Researcher: The target is a blue light sensor protein from Polynucleobacter, possibly a single domain of it: MDRQSLIEFSYISRAKDPFSKLQLVQLFDKAFNFNTANRVTGVLFYENRYFAQILEGTREDISHLWKQIQNDNRHVIIRELDFREIDERAFPSWGMRFFGADRIAKYIPNLKQHLNGLPENDSKLLTLMRSVAALDKT

The starting nanobody, numbered sequentially rather than by an antibody scheme, is: DVQLVESGGGVVQPGGSLRLSCVASGYSIRSFAMGWYRQAPGKEREKVAHIGVFGTTDYADSAKGRFTISRDESKNTVYLQMNSLRPEDTAAYYCRARTSSGRLDYWGQGTLVTVSS

The two are predicted to dock like this:
């Protein structure tokens, strides 16, 4: 019995204070374990106090996780980037794949530049995020 | 077929309040980001407020502290509560429903708000 359609949901947020490398490893471990236990997959980007994340799962599971993400007082949500129904996961083997500054600079220079103003069209940032995930399989 | 119908506009004195409603039909707003825009005579249409699928809000500087966007999925409706209205808020107000990709992008016909003494 199919309970719900799969969705892709993405957002960007700003850390209240810069995360250290140790804090990022701890965050990744918690996110990976939670996502694996709850059938959520995705990618997480961090650069210069900005987080950007793509999540895949059922609407129910993503909505539950989203409440936890919103309630994390270490960051402030800037905006939701996209919500869409999907037929299959782009990252089916990744409970969470992390991209830090060294990798992001390679593929998404100017992440901060995409964050200014009210959202009218964030498709350029989303296209870059999806492209980085696809290119990293090598 | 998707339809957005705004209501709640009217004439109000400065300092007054109005609540705009936007009722959607033909689809559930659960999958759409929703927004309010306005256009004064002779001016470009501008964003006033935005609310994401999961409730994240964002406001134009001119609206912050005075206007509140909300959504009620059970009524398939988006609201704009407008307080402390000023003559500069006089405009046609439009509801918008869109996906982030812009592939689906719908507008209402508008409701007129006039703030004058």

Modeller: All the structures and binding effects here come from computer prediction, not laboratory measurement.

Researcher: Is the predicted effect of the nanobody mutations R30Q and T56G on affinity positive, negative or null?

Modeller: Strongly negative, so the starting design remains the incumbent. R30 in CDR1 lies against the target's R59, while T56 in CDR2 hydrogen-bonds to the target's E80 through both backbone and side chain. Glycine lacks that hydroxyl and loosens the loop, which may matter, but the candidate has no reliable pose to inspect.

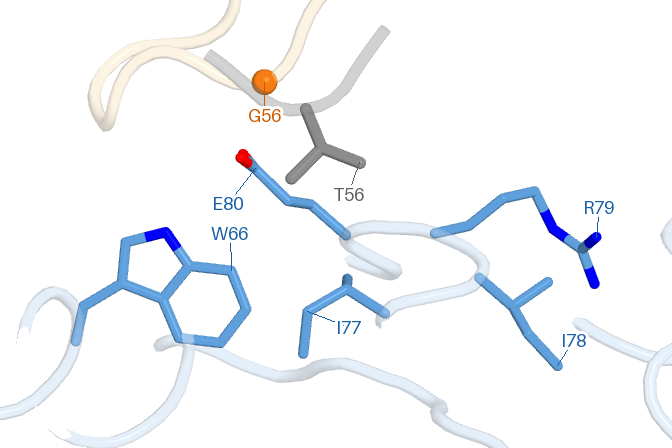
T56G near the target's W66 and I77 to E80, with the old side chain gray, the new one orange and target residues blue. Each close-up shows one of several predicted models, with close polar atoms joined by dashes; some don't hold up in repeat predictions, and the text doesn't count them.

Researcher: Suppose I say D58E with S101N would impair recognition. True?

Modeller: Not true; predicted recognition improves, making this the incumbent. In CDR2, D58 rests against the target's L118, whereas the longer E58 brushes its I78 and R79. Bringing an acid toward that arginine may help, though the contact is faint. Position 101 in CDR3 makes no lasting contact either way.

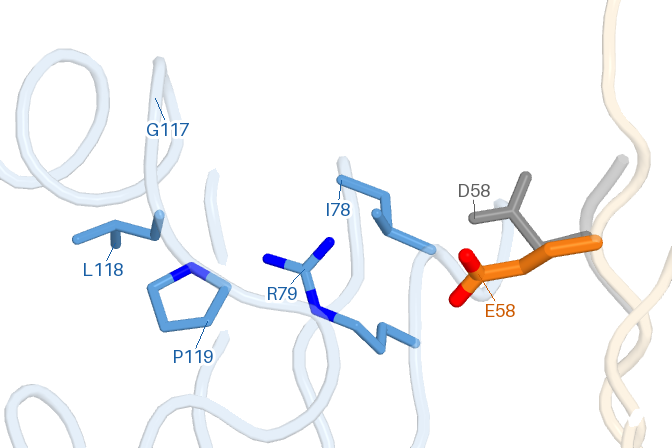
D58E with the target's I78, R79 and G117 to P119.

Researcher: In modelled binding, is G55K with E58D an improvement or a regression over the incumbent?

Modeller: A regression. K55 keeps glycine's backbone hydrogen bond to the target's E80, but the shorter D58 loses touch with its I78 and R79. The binder's framework K47 also loses its salt bridge to the target's E120. Either mutation could be responsible.

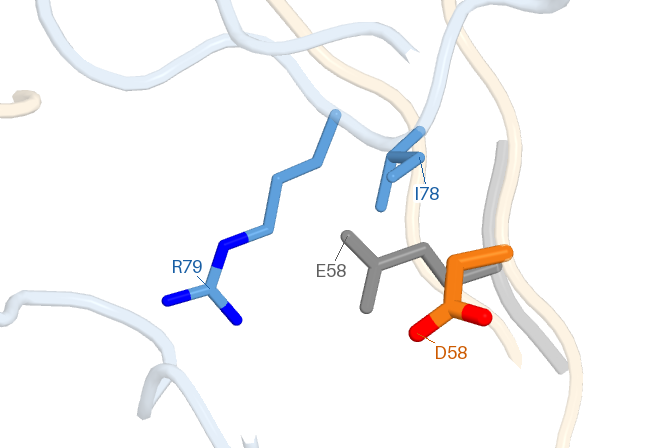
E58D beside the target's I78 and R79.

Researcher: What do S31N, G52A and F54M together do to predicted affinity?

Modeller: They raise it, and all carry forward. N31 stays against the target's F83 and adds a hydrogen bond to its R59, while A52's methyl firms up a marginal contact with its E80. M54 remains among the target's F9, W66 and F83, though it leaves I7, R59 and I62. The added contacts may explain the gain, but no mutation is isolated. K47's salt bridge goes here too, so it seems dispensable.

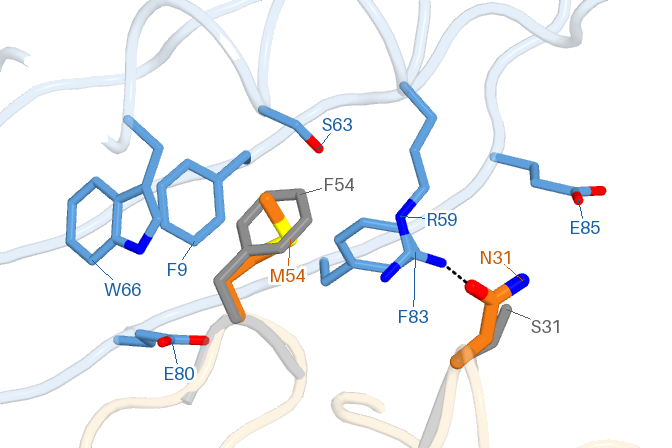
F54M and S31N among the target's F9, R59, W66, E80 and F83.

Researcher: Would V53P, G55A and S100D impair recognition?

Modeller: Yes, severely, in the prediction. Proline has no amide hydrogen, and position 53 trades its backbone bond to the target's E80 for one to its R59. A55 keeps its own bond to E80. In CDR3, D100 retains serine's contacts but sets a negative charge beside the target's D82. Disturbed backbone pairing is a plausible cause, with repulsion another possibility.

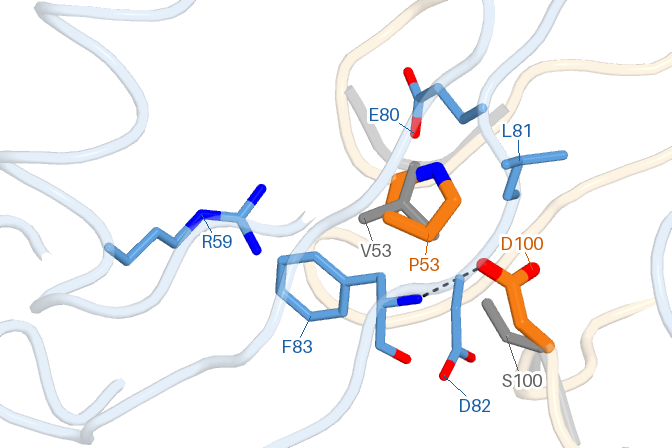
V53P and S100D with the target's R59 and E80 to F83.

Researcher: Is M54L, T56R and S100N an improvement or a regression?

Modeller: A predicted regression. R56 forms a salt bridge with the target's E80, but the binder's residues 53 through 56 all lose their backbone bonds to it. L54 still touches the target's aromatics, and N100 drops the bond to the backbone of its F83. A salt bridge apparently cannot replace a well-seated loop.

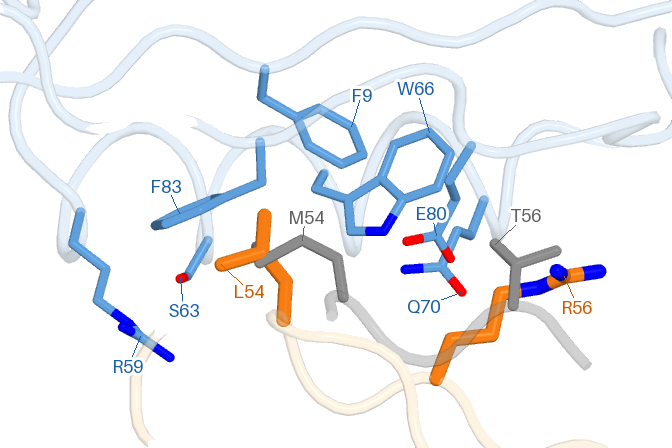
M54L and T56R with the target's F9, W66, E80 and F83.

Researcher: Is the expected effect of N31D and V53I positive, negative or null?

Modeller: About null, so the incumbent stays. D31 turns the hydrogen bond with the target's R59 into a salt bridge but loses contact with its F83, perhaps an even trade. I53, branched and hydrophobic like valine, keeps the same contacts with the target's E80 and F83.

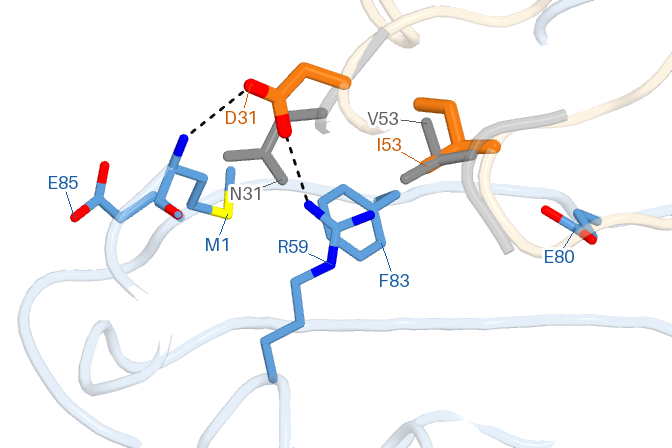
V53I and N31D near the target's R59, E80, F83 and E85.

Researcher: R30E, T56R and S100M would impair recognition. True?

Modeller: True; predicted recognition falls sharply, and no dependable pose emerges. An acid at 30 might seem to suit the target's R59, but R30 already bonds to it through the backbone and rests against it despite their like charges. The candidate also removes the hydroxyls at 56 and 100, so the cause cannot be separated.

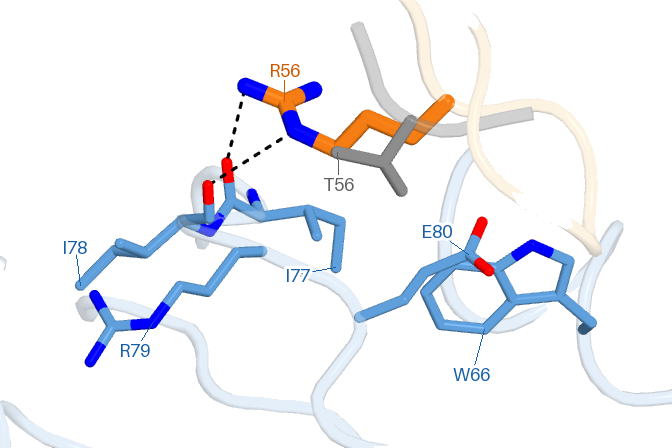
T56R near the target's W66 and I77 to E80.

Researcher: How does N31Y, V53I and T56K compare with the incumbent?

Modeller: It is a large predicted regression, with no trustworthy placement on the target. V53I was tolerated earlier, so suspicion falls on the others. Tyrosine may crowd N31's spot by the target's R59 and F83, and lysine cannot reproduce threonine's short-reach hydrogen bond to the target's E80.

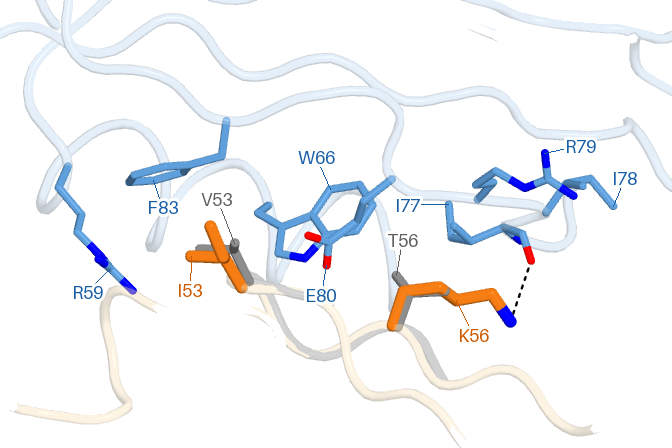
T56K and V53I with the target's R59, W66, E80 and F83.

Researcher: Which way do T56Y and S100K move predicted affinity?

Modeller: Down. Y56 spreads along the target's strand from I77 to E80 and bonds to I77's backbone, but gives up the side-chain bond to E80. K100 shifts from the target's D82 and F83 to its L81, and the binder's M54 loses its packing against the target's W66. Broader contact seems a poor exchange for the original fit.

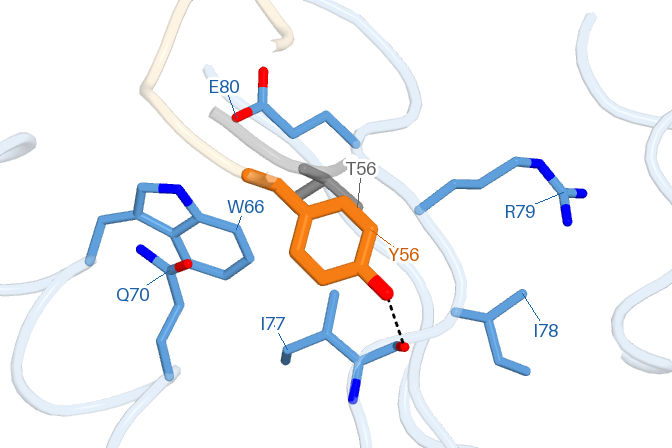
T56Y alongside the target's W66, Q70 and I77 to E80.

Researcher: Would M54F with R98Y impair recognition?

Modeller: No, it is predicted to improve, and this becomes the incumbent. The restored F54 regains the target's R59 and I62 while staying among F9, W66 and F83, an aromatic pocket that should suit a ring. In CDR3, R98 has no stable contact by now, whereas Y98 lies against the target's E120 and bonds to the backbone of its P119. Both may contribute.

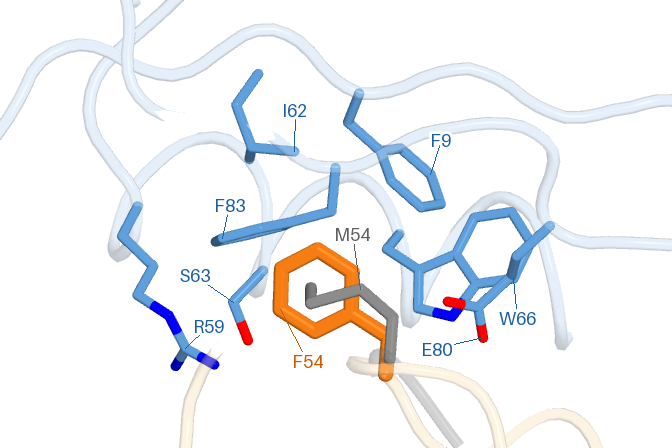
M54F among the target's F9, R59, I62, W66 and F83.

Researcher: Is F54M with Y59R an improvement or a regression?

Modeller: A regression in modelled binding. M54 again gives up the target's R59 and I62, and arginine at the binder's position 59 loses tyrosine's light touch on the target's L118. This fits a preference for phenylalanine at 54, with methionine's earlier success perhaps owed to its companions, though Y59R clouds the comparison.

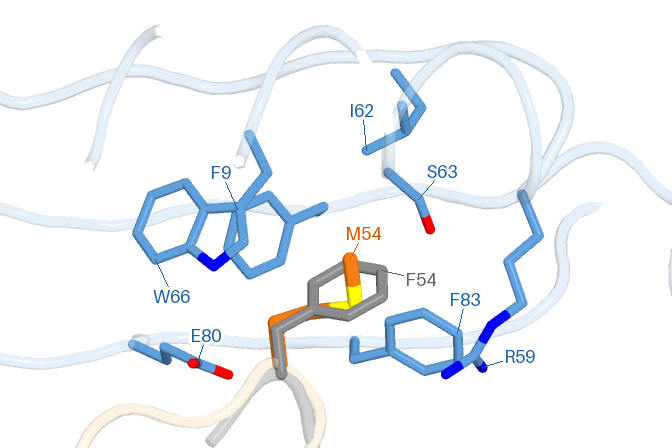
F54M with the target's F9, R59, I62, W66 and F83.

Researcher: What is the predicted effect of R30Y, Y59R and N101R?

Modeller: Strongly negative. Y30 keeps contact with the target's R59 and adds a hydrogen bond to its S63, but neighbouring N31 comes away from the target's F83. The new arginines find no steady partners, losing faint contacts with the target's L118 and D122. These small changes do not explain so large a drop.

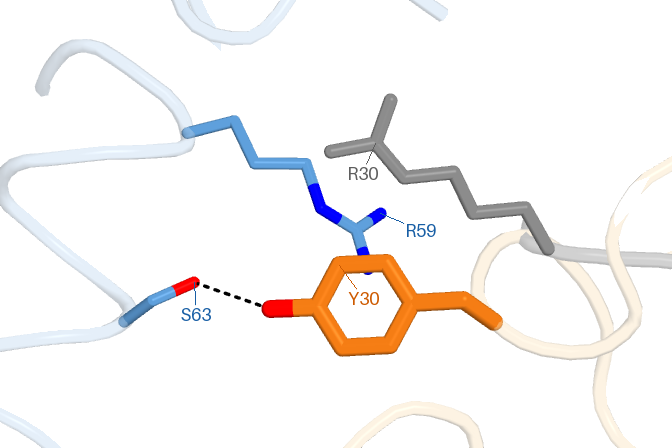
R30Y beside the target's R59 and S63.

Researcher: Y59F with S100D would impair recognition. True?

Modeller: Not true; predicted recognition improves, giving a new incumbent. F59 grazes the target's L118 just as tyrosine does. D100 gives up serine's backbone bond to the target's D122, but pairs backbone to backbone with its F83 and lies against its R84, whose charge may offset nearby D82. The binder's T99 and N101 add bonds to the same strand. This suggests S100D alone was not the trouble in the proline candidate.

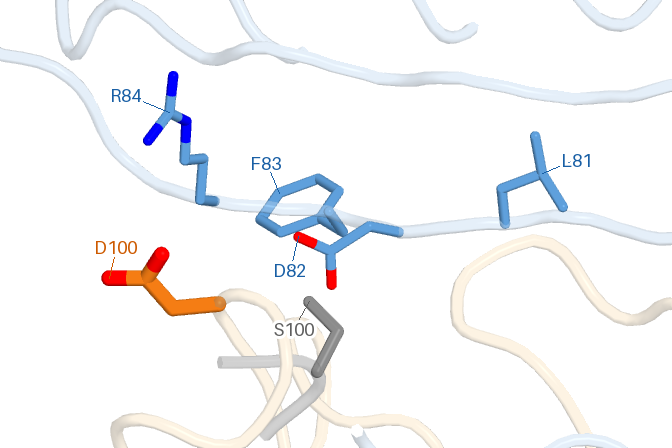
S100D along the target's L81 to R84.

Researcher: Is R96G with D100N an improvement or a regression?

Modeller: A large predicted regression. In CDR3, G96 loses arginine's salt bridge to the target's E120 and its contact with N121. N100 still touches the target's R84 but loses the backbone bonds to its D82 and F83, and the binder's Y98 and T99 shed bonds too. CDR3 seems to loosen on both sides.

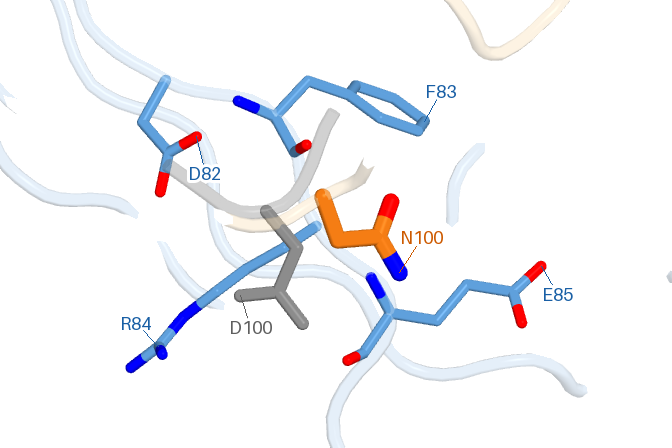
D100N with the target's D82 to E85.

Researcher: Which design comes out best overall?

Modeller: The one carrying S31N, G52A, D58E, Y59F, R98Y, S100D and S101N, with F54 restored. It has a confidently modelled interface and is predicted to bind far better than the start: DVQLVESGGGVVQPGGSLRLSCVASGYSIRNFAMGWYRQAPGKEREKVAHIAVFGTTEFADSAKGRFTISRDESKNTVYLQMNSLRPEDTAAYYCRAYTDNGRLDYWGQGTLVTVSS

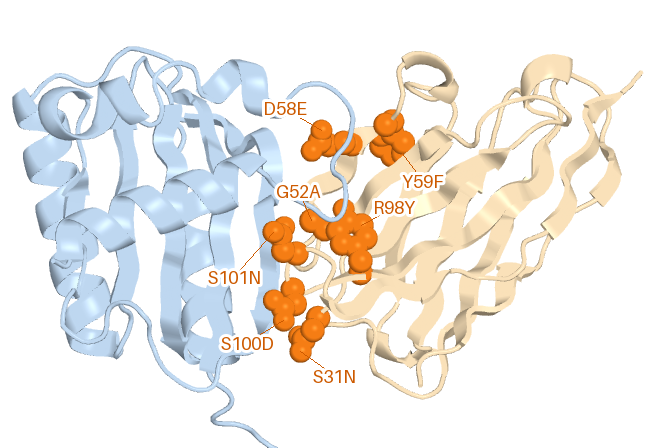
The final complex, with the target pale blue, the binder pale orange and side chains that differ from the start as orange spheres.

Researcher: What does this target want from a binder?

Modeller: The predictions favor a CDR2 whose backbone at 53 through 56 bonds to the target's E80, with valine or isoleucine at 53, threonine at 56, and phenylalanine at 54 in the pocket of the target's F9, I62, W66 and F83. They favor R30 and a small polar residue at 31 against the target's R59, and E58 reaching its R79. In CDR3, they favor R96 and Y98 at the target's E120 and N121, with D100 along its D82 to R84 strand.

They disfavor proline at 53, arginine at the binder's 59, and replacing R30, T56 or R96, although all those changes came alongside other mutations. Preserving backbone hydrogen bonds and a close fit appears to count for more than simply matching charges.